Reading a Binder Residue by Residue: An Antibody Fv Against a NIPSNAP Protein

The target is a NIPSNAP protein from Pseudomonadota; the stretch used here may be only one of its domains. The binder is an antibody Fv, a heavy chain (HC) paired with a light chain (LC). Every structure here is a model, and whether a replacement helps or hurts binding was computed, never checked at the bench.

Target sequence: MYVERCTYHCLPDRLPALLDRFRNDTLRLFEKHDFRPLGFFVTEFGQNRPELVYLLAWDSLDQRMAAWQAFRADPEWTVARKKSEEDGFLVDAMSNDILIPTDFSPIR
Starting design: VH: EVQLVESGGGLVQPGGSLRLSCAASGFDIENYVIHWVRQAPGKGLEWVASIEFFEGYESYADSVKGRFTISADTSKNTAYLQMNSLRAEDTAVYYCARNLSSYTISSSGFGYWGQGTLVTVSS VL: DIQMTQSPSSLSASVGDRVTITCRASQSISNYLAWYQQKPGKAPKLLIYSATSLQSGVPSRFSGSRSGTDFTLTISSLQPEDFATYYCQQFYKLPLTFGQGTKVEIK

This is the structural model for those sequences.
Amino acid sequence: MYVERCTYHCLPDRLPALLDRFRNDTLRLFEKHDFRPLGFFVTEFGQNRPELVYLLAWDSLDQRMAAWQAFRADPEWTVARKKSEEDGFLVDAMSNDILIPTDFSPIR
Amino acid sequence: EVQLVESGGGLVQPGGSLRLSCAASGFDIENYVIHWVRQAPGKGLEWVASIEFFEGYESYADSVKGRFTISADTSKNTAYLQMNSLRAEDTAVYYCARNLSSYTISSSGFGYWGQGTLVTVSS
Amino acid sequence: DIQMTQSPSSLSASVGDRVTITCRASQSISNYLAWYQQKPGKAPKLLIYSATSLQSGVPSRFSGSRSGTDFTLTISSLQPEDFATYYCQQFYKLPLTFGQGTKVEIK
């Protein structure tokens, strides 16, 4: 199993709009394309606030590649992204990491 | 060393098509945003299109929507601009550029530029 | 669309002069503004990002500042190699837009 950690650094005062896009569009699109979220978090303390962090589970990197390709090609995503940024961009940095759980991890 | 090399420019008649290429080296394009910016002779800079890979998002200037398509082949580390239904006002040097920071259009400006390829649309 | 208005459109100055170029945004863009230098026949080069941050390898005589929607590029002591056209660009929202350019000529 692989875990993908995605980190979004929001523009000032734009975190509520980013969360709205996730709540109203991104979560549904993740379900549509067989994404497996493990959790969604906002950074409560840290130097990179405002920030959204979420974790995705994958059985293989090929599965991950196919799911993301389907998500990226979905016209519903393009519409959602454009609508969410009509008043300006939401995110000024994104990063991801592909993690492998340790043998002592509750998630394996 | 980060490099961007444009190719595919040339002379074309109105209504014609061209495909521009932006070959990237020193970084993986899937980790950044690639832009096309054009400059008509003696004129200023005009943003044309951008492609973001992380979530997948292509965007276009109104002047080219429906006629131009930005795309990429990440296995070749190359971005493309398919230009259809070309008009005389599309005559310009076309630059490929990369944002300074990874992944998002709203990052710290365009840190790296190719040297440009000339497109001339004339009968 | 966010309109970026540069002034002046051109200027002439002597080596050693302090040069100031202004860019005004038609709405708030926070600090999401970049400055570029372009020499004839060359691609643009990033000078300043995030309104005030100097790009690596750019001489310290270049600086950027912001007051509301007014942005300023300053060259503290003009050098012969600073003959170029300068552009501002907002990256706050789509469409991405540039100013019209300011041509700097050295006497």

Numbering runs straight along each chain, so it won't match standard antibody schemes. Binder residues carry an HC or LC label; residues without one belong to the target.

In the starting model, the second heavy-chain loop (CDR-H2) lies over a patch of helix and strand. HC Glu55 sits at its center, forming salt bridges with Arg21 and Arg81, hydrogen bonding to Tyr8 and resting against Trp77 and Met94. HC Phe54 covers Cys6, Tyr8, Met94 and Asn96, while HC Glu52 forms another salt bridge with Arg81. The third heavy-chain loop (CDR-H3) follows the stretch from Phe89 to Ser95, and the light chain covers Leu11, Gly88 and Phe89.

Each mutant below is compared with the parent sequence, meaning the best design up to that point. A mutant predicted to bind better becomes the next parent; otherwise the parent stays.

Mutant 1. The replacements are HC F53W/HC E55T/LC Y92W. HC Phe53 makes a backbone hydrogen bond to Arg72, HC Glu55 holds the contacts described above, and LC Tyr92 covers Gly88 while pairing backbone to backbone with Phe89. Would you be so kind as to tell me whether this mutant binds the target more tightly or more loosely than the parent sequence does? Prediction: more loosely, unfortunately, and by a wide margin. The parent stays. HC Thr55 keeps only a backbone hydrogen bond to Trp77, HC Trp53 has little contact with Arg72, and LC Trp92 moves to Leu11 but keeps its pairing with Phe89. A likely reason is that threonine has no charge to offer the two arginines.

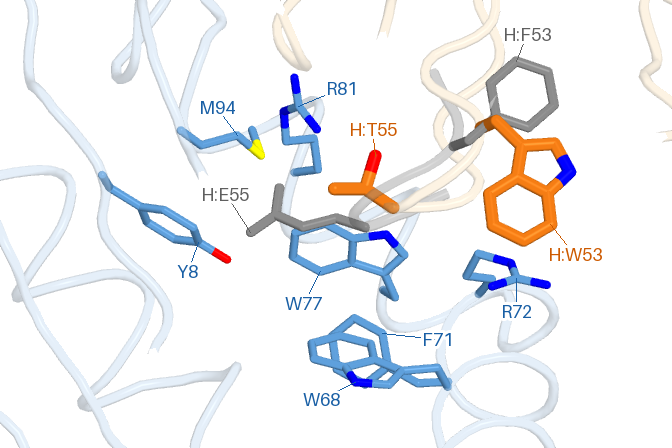
HC F53W and HC E55T near target residues Arg72, Trp77 and Arg81, with the old side chains in gray, the new ones in orange and the target's residues in blue. Dashes in these pictures mark polar contacts in a single prediction; the text goes by what most predictions agree on, which may be fewer bonds.

Mutant 2. The replacements are HC E55F/LC F91Y/LC Y92L. HC Glu55 and LC Tyr92 have the roles just described; LC Phe91 only grazes Phe89. How does predicted affinity change? Prediction: it falls steeply, and the parent stays. HC Phe55 rests on Trp68, Trp77 and Met94 and keeps the backbone bond to Trp77, but both salt bridges are gone. LC Leu92 keeps its backbone pairing and loses Gly88, while LC Tyr91 changes little. Probably the extra ring contact doesn't make up for the missing negative charge.

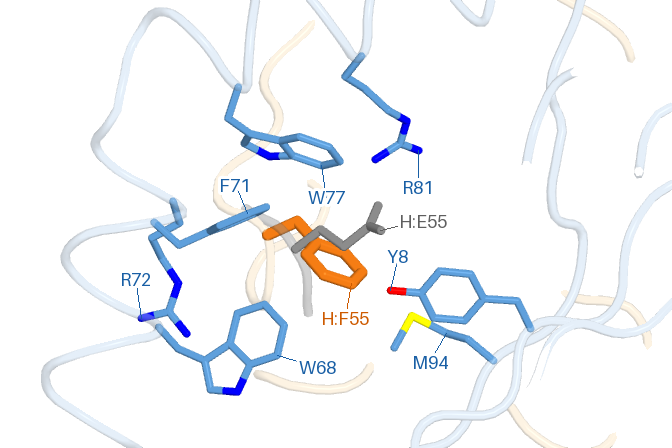
HC E55F beside target residues Trp68, Trp77, Arg81 and Met94.

Mutant 3. The replacements are HC E55S/HC Y57E/LC Y92N. HC Tyr57 lies along Thr78, Arg81 and Lys82; HC Glu55 and LC Tyr92 are as before. Weaker or stronger? Prediction: weaker, by a large step, so nothing carries forward. The model gives no dependable placement for this mutant, so its new contacts can't be read. One plausible factor is that serine, short and neutral, cannot form glutamate's salt bridges.

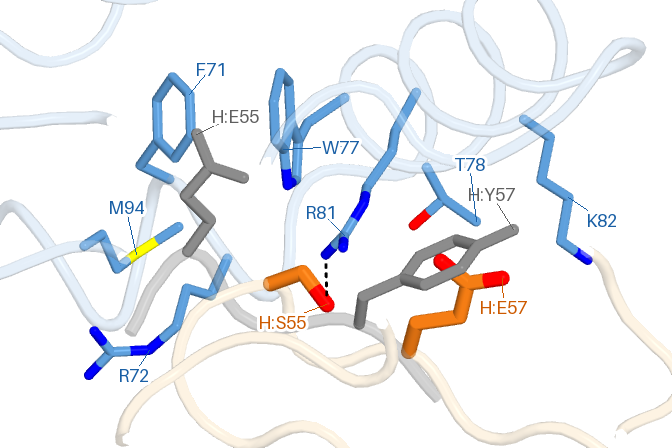
HC E55S and HC Y57E near target residues Trp77, Thr78, Arg81 and Lys82.

Mutant 4. The replacements are HC E52W/HC T104Y/HC S106D. HC Glu52 pairs with Arg81. The side chains of HC Thr104 and HC Ser106 both hydrogen bond to the backbone of Val91, the first also touching Asp92 and Ala93, the second Phe89. Does this mutant undermine what the parent sequence already does well against the target? Prediction: yes, severely, and the parent is kept. Again the modelled placement is too uncertain to list contacts. Tryptophan is neutral, so losing the charge that faces Arg81 may be part of the cause.

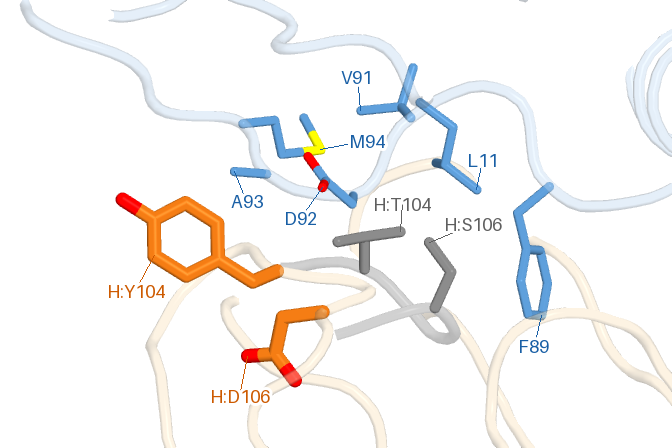
HC T104Y and HC S106D near target residues Phe89, Val91, Asp92 and Ala93.

Mutant 5. The replacements are HC N99Q/HC Y103N. HC Asn99 has no steady contact with the target; HC Tyr103 rests on Met94 and Ser95. Would you keep this mutant or drop it? Prediction: keep it; binding improves. It becomes the new parent sequence. The side chain of HC Asn103 hydrogen bonds to the backbone of Met94 and still touches that residue. Nearby, HC Ser102 gains a hydrogen bond to the backbone of Asp92, and HC Thr104 gains one to Arg81. A small polar residue may suit this exposed strand backbone better than a bulky ring, though the two replacements were not separated.

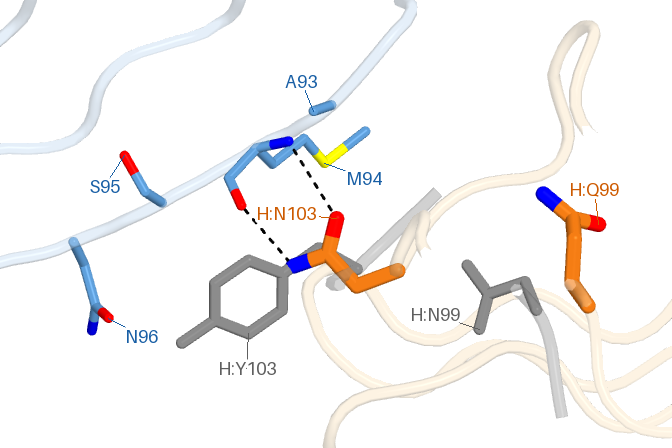
HC Y103N and HC N99Q near target residues Met94, Ser95 and Asn96.

Mutant 6. The replacements are HC F54Q/LC Y92L/LC L94W. In the new parent, HC Phe54 covers Met94, Ser95 and Asn96 and makes a backbone hydrogen bond to Arg72. LC Tyr92 reaches Asp87 and Gly88 as well as pairing with Phe89, which LC Leu94 also touches. Does the mutant bind more tightly or more loosely than its parent? Prediction: much more loosely; the parent holds. HC Gln54 keeps Met94 and hydrogen bonds to Asn96, but loses the Arg72 bond. LC Leu92 keeps only its backbone pairing, while LC Trp94 stays on Phe89 and adds a hydrogen bond to Glu85. Polar glutamine is probably a poorer cover for Met94 than phenylalanine.

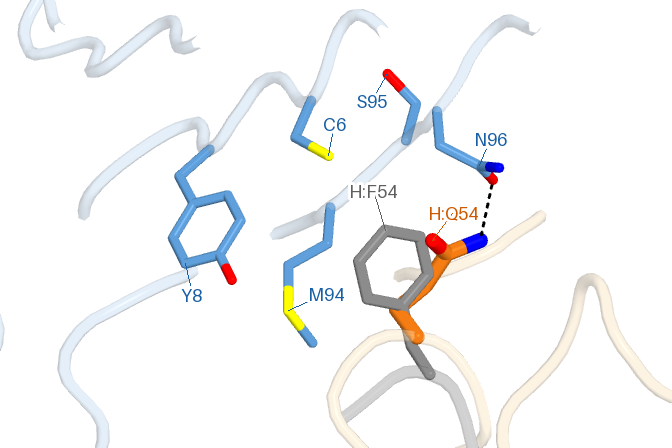
HC F54Q beside target residues Met94, Ser95 and Asn96.

Mutant 7. The replacements are LC S53T/LC F91L. LC Ser53 has no steady contact with the target, and LC Phe91 only grazes Phe89. What happens to predicted affinity? Prediction: it holds steady, about level with the parent, which is retained. LC Thr53 still has no contact and LC Leu91 still only grazes Phe89. Both positions sit at or beyond the edge of the interface, which likely explains the small effect.

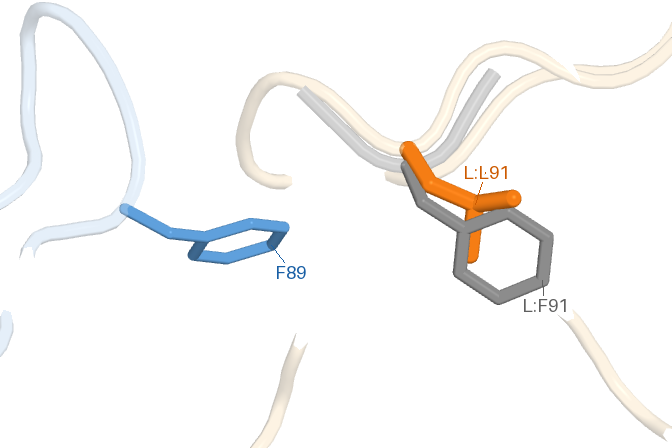
LC F91L near target residue Phe89.

Mutant 8. The replacements are HC F53P/HC F54H/LC Y32G. HC Phe53 and HC Phe54 each make a backbone hydrogen bond to Arg72, HC Phe54 also covers the strand, and LC Tyr32 lightly meets Leu11 and Pro12. Stronger or weaker? Prediction: weaker, by a wide margin. The parent is unchanged. HC Pro53 loses its bond to Arg72; HC His54 keeps its own and touches Trp68, Met94 and Asn96. LC Gly32 touches nothing, and HC Gly56 loses its backbone bond to Trp77. Proline's rigid ring may disturb the loop's path, although three replacements share this result.

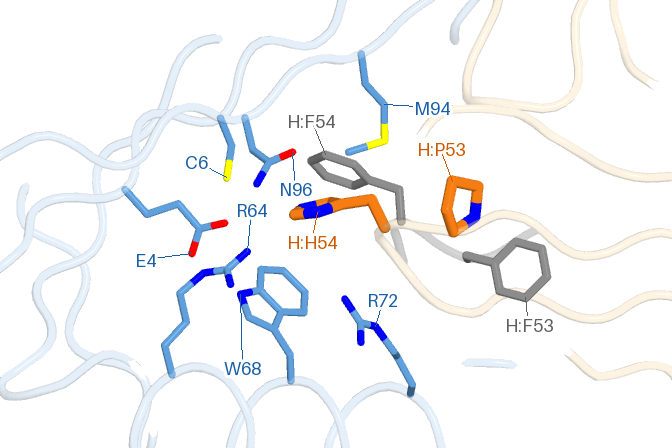
HC F54H and HC F53P near target residues Trp68, Arg72, Met94 and Asn96.

Mutant 9. The replacements are HC Y57G/HC N103Y/HC T104I. HC Tyr57 lies on Thr78 and Arg81, HC Asn103 is bonded to the Met94 backbone, and HC Thr104 hydrogen bonds to Arg81 while touching Val91 through Met94. Does this set undermine the parent's strengths? Prediction: yes, badly, so the parent stays. HC Gly57 touches nothing. HC Tyr103 rests on Met94 and Ser95 and hydrogen bonds to Asn96, while HC Ile104 keeps only Ala93. Glycine has no side chain to cover the helix, which probably contributes.

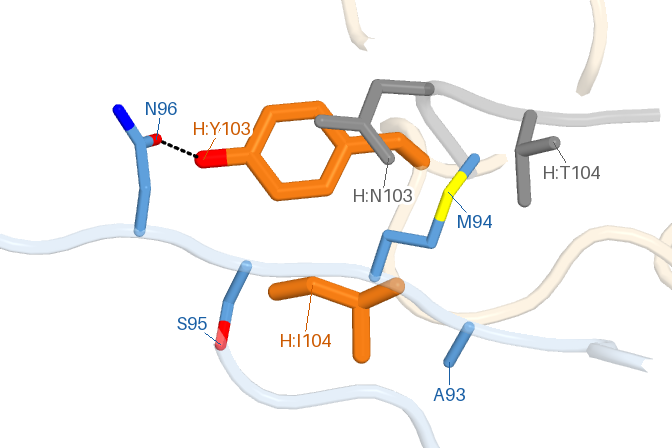
HC T104I and HC N103Y near target residues Ala93, Met94, Ser95 and Asn96, with the old binder laid onto the new pose.

Mutant 10. The replacements are HC E55N/HC I105L. HC Glu55 still holds Arg21, Arg81, Tyr8, Trp77 and Met94; HC Ile105 rests on Phe89. Keep it or drop it? Prediction: drop it; binding suffers, plainly though not drastically. HC Asn55 touches only Met94, while HC Leu105 stays on Phe89. Asparagine is polar but uncharged, so it likely cannot replace the salt bridges.

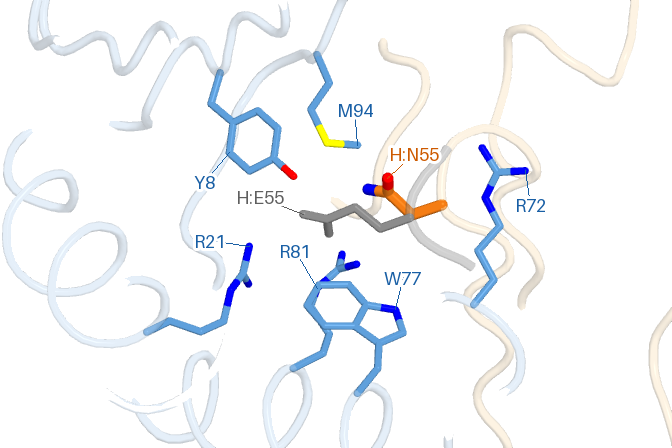
HC E55N near target residues Tyr8, Arg21, Trp77, Arg81 and Met94.

Mutant 11. The replacements are HC E55S/HC S102R/HC T104V. HC Ser102 hydrogen bonds to the Asp92 backbone; HC Glu55 and HC Thr104 are as in the parent above. More tightly or more loosely? Prediction: far more loosely, and the parent remains. HC Ser55 meets only Trp77, HC Arg102 hardly reaches Met94, and HC Val104 touches Val91, Ala93 and Met94 without the bond to Arg81. The lost charge at HC 55 is the likeliest common thread with earlier mutants, but it isn't isolated here.

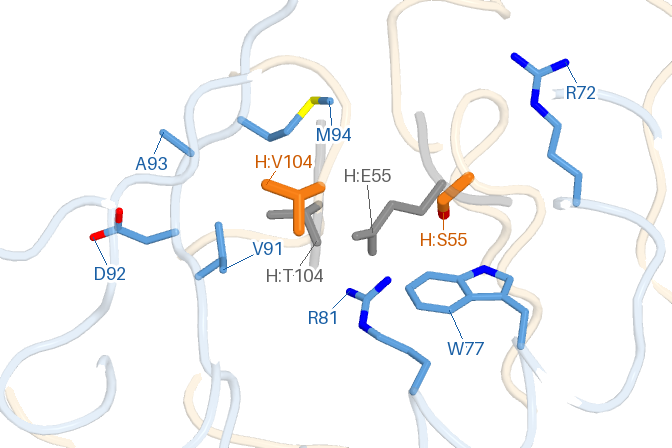
HC E55S and HC T104V near target residues Trp77, Arg81, Val91, Ala93 and Met94.

Mutant 12. The replacements are HC S106L/HC S107D/LC L96R. HC Ser106 rests on Asp92, HC Ser107 has no steady contact, and LC Leu96 lies on Phe89. Describe the change in predicted affinity. Prediction: a steep fall, leaving the parent in place. HC Leu106 actually gains Leu11 and Phe89, HC Asp107 touches nothing, and LC Arg96 nearly loses Phe89. A charged arginine is probably a poor partner for that greasy ring.

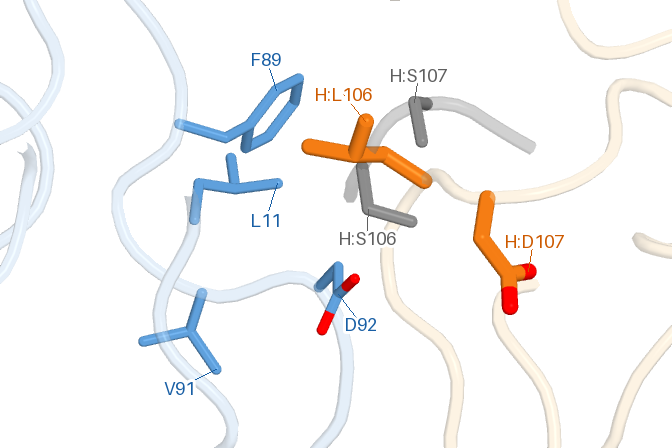
HC S106L and HC S107D near target residues Leu11, Phe89 and Asp92.

Mutant 13. The replacements are HC D28T/HC E30D/HC S102P. HC Asp28 and HC Glu30 have no steady contact with the target; HC Ser102 hydrogen bonds to the Asp92 backbone. Weaker or stronger? Prediction: stronger, and this mutant becomes the parent sequence. Yet none of the three new residues touches the target steadily, and the bond from HC 102 is lost, as is the one between HC Thr104 and Arg81. The contacts don't explain the gain.

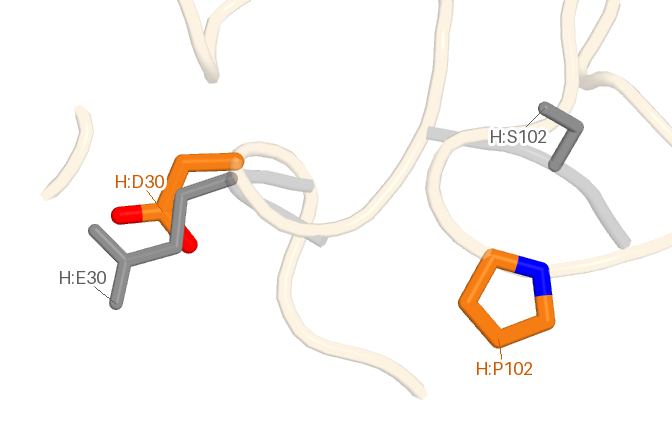
HC S102P and HC E30D, with the old binder laid onto the new pose and no target residue close enough to be drawn.

Mutant 14. The replacements are HC I34M/HC S101K/LC F91L. The two heavy-chain positions have no steady contact with the target, and LC Phe91 only grazes Phe89. Does this mutant undermine what its parent does well? Prediction: no, it builds on it, and it is carried forward as the new parent. The replaced positions still contribute almost no contact, but LC Tyr32 now meets Pro12 and LC Tyr92 meets Leu11. Those gains may help, but the contacts don't show which replacement brings them.

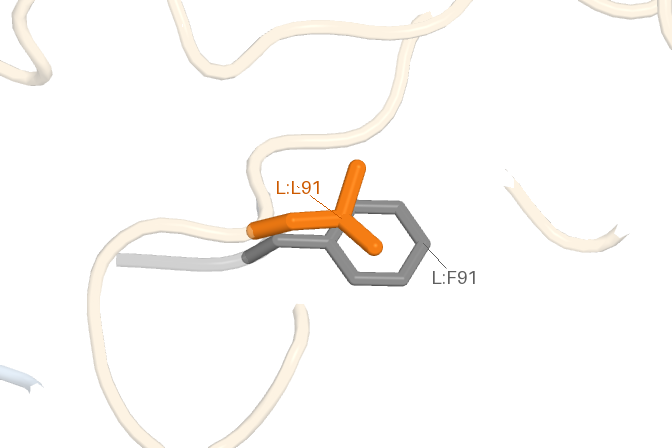
LC F91L, with no target residue close enough to be drawn.

Mutant 15. The replacements are HC G56P/HC Y57R. HC Gly56 makes a backbone hydrogen bond to Trp77, and HC Tyr57 covers Thr78, Arg81 and Lys82. Would you keep it? Prediction: no, drop it; binding suffers heavily. The parent stands. HC Pro56 rests on Arg72 instead, and HC Arg57 forms a salt bridge with Glu85 but crowds Arg81. The backbone bonds from HC 53 and HC 55 also disappear. Repulsion between two arginines may well offset the new salt bridge.

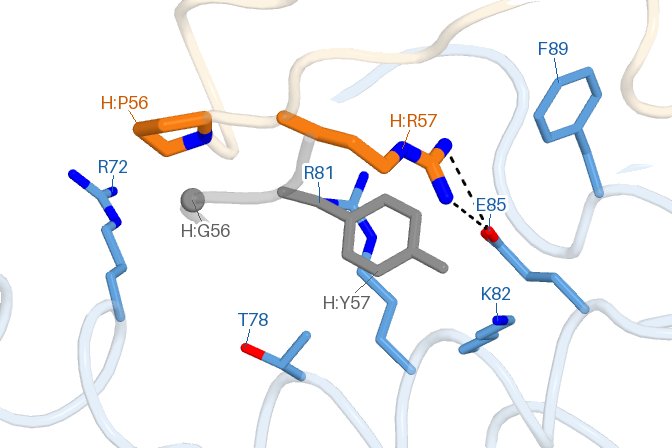
HC Y57R and HC G56P near target residues Arg72, Thr78, Arg81, Lys82 and Glu85.

Mutant 16. The replacements are HC F54P/HC E55M/LC L94M. HC Phe54 covers Tyr8, Met94, Ser95 and Asn96 and bonds to Arg72 through its backbone; HC Glu55 and LC Leu94 keep their usual partners. Tighter or looser than the parent? Prediction: looser, by a large margin, so the parent is kept. HC Pro54 loses Tyr8 and the Arg72 bond. HC Met55 turns to Cys6, Tyr8 and Trp68, and LC Met94 stays on Phe89. Methionine is greasy and uncharged, so the arginines probably go unanswered.

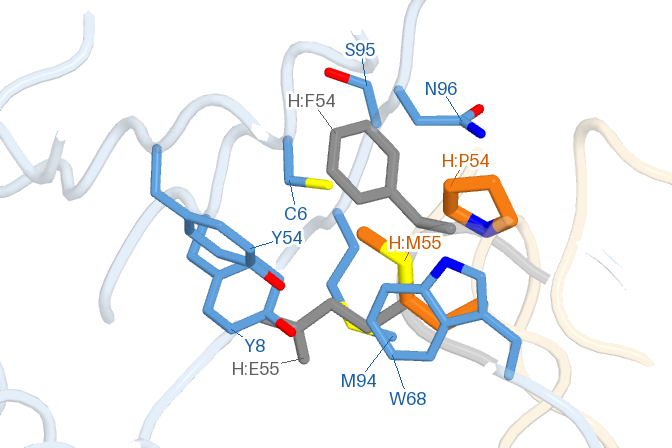
HC E55M and HC F54P near target residues Cys6, Tyr8, Trp68 and Met94, with the old binder laid onto the new pose.

Mutant 17. The replacements are HC F54L/HC G56V/LC K93L. HC Phe54 and HC Gly56 hold the contacts already described, and LC Lys93 lies on Gly88. How does predicted affinity respond? Prediction: it falls sharply, and the parent is retained. The modelled placement is unreliable, so there are no new contacts to read. Leucine lacks phenylalanine's broad ring, which may matter, but the other two replacements could be equally responsible.

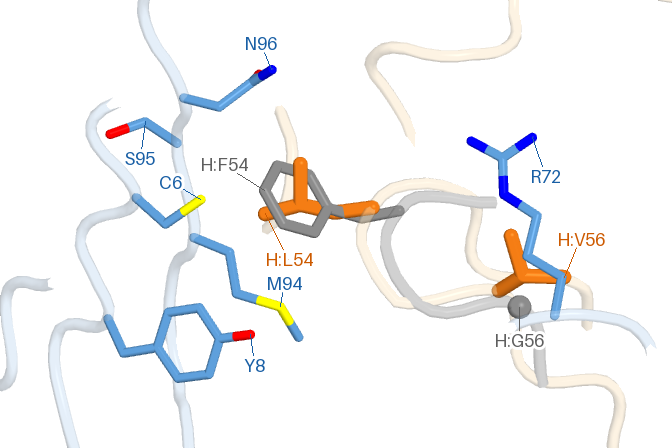
HC F54L and HC G56V near target residues Tyr8, Arg72, Met94 and Asn96.

The overall best is therefore mutant 14, predicted to bind far better than the starting design. It carries HC D28T/I34M/N99Q/S101K/S102P/Y103N and LC F91L, along with HC E30D.

Final design: VH: EVQLVESGGGLVQPGGSLRLSCAASGFTIDNYVMHWVRQAPGKGLEWVASIEFFEGYESYADSVKGRFTISADTSKNTAYLQMNSLRAEDTAVYYCARQLKPNTISSSGFGYWGQGTLVTVSS VL: DIQMTQSPSSLSASVGDRVTITCRASQSISNYLAWYQQKPGKAPKLLIYSATSLQSGVPSRFSGSRSGTDFTLTISSLQPEDFATYYCQQLYKLPLTFGQGTKVEIK

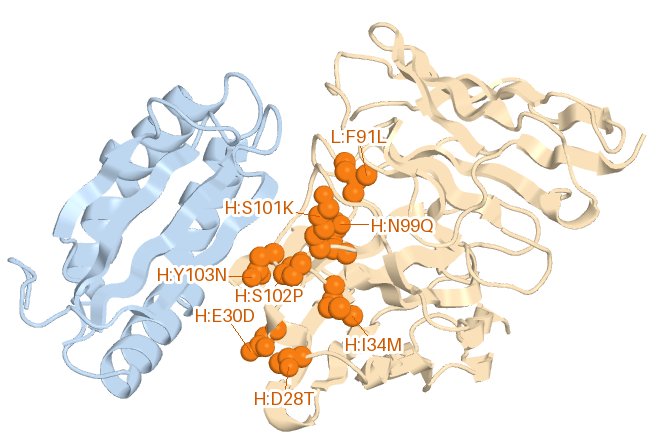
The whole final complex, with the target in pale blue, the binder in pale orange and the side chains that differ from the start shown as orange spheres.

What does this target want from a binder? Above all, the predictions favor a glutamate at HC 55, facing Arg21 and Arg81. Threonine, phenylalanine, serine, asparagine and methionine all appeared in mutants predicted to be weaker. None was tested alone, but the pattern is consistent. Keep HC Glu52 as well, with more caution, since its replacement was tried only once and in company.

Next to it, HC 54 seems to want phenylalanine's broad, greasy ring over Tyr8 and Met94; glutamine, histidine, proline and leucine all came with large predicted losses. HC Phe53 and HC Gly56 matter for their backbone bonds to Arg72 and Trp77, so avoid proline at either, and valine at HC 56. At HC 57, tyrosine suits the helix better than the glycine, glutamate or arginine sets did.

In CDR-H3, the predictions favor a small polar asparagine at HC 103 and the original threonine at HC 104. HC 102 tolerates proline, so its early hydrogen bond isn't essential. On the light chain, keep greasy leucines against Phe89 at LC 94 and LC 96, avoiding arginine at LC 96, and keep tyrosine at LC 92 near Leu11 and Arg14. These light-chain lessons are tentative, because every test there was mixed with other replacements.

Finally, positions away from the contact surface deserve attention: two of the three predicted gains came mostly from residues that hardly meet the target, for reasons the contacts leave open.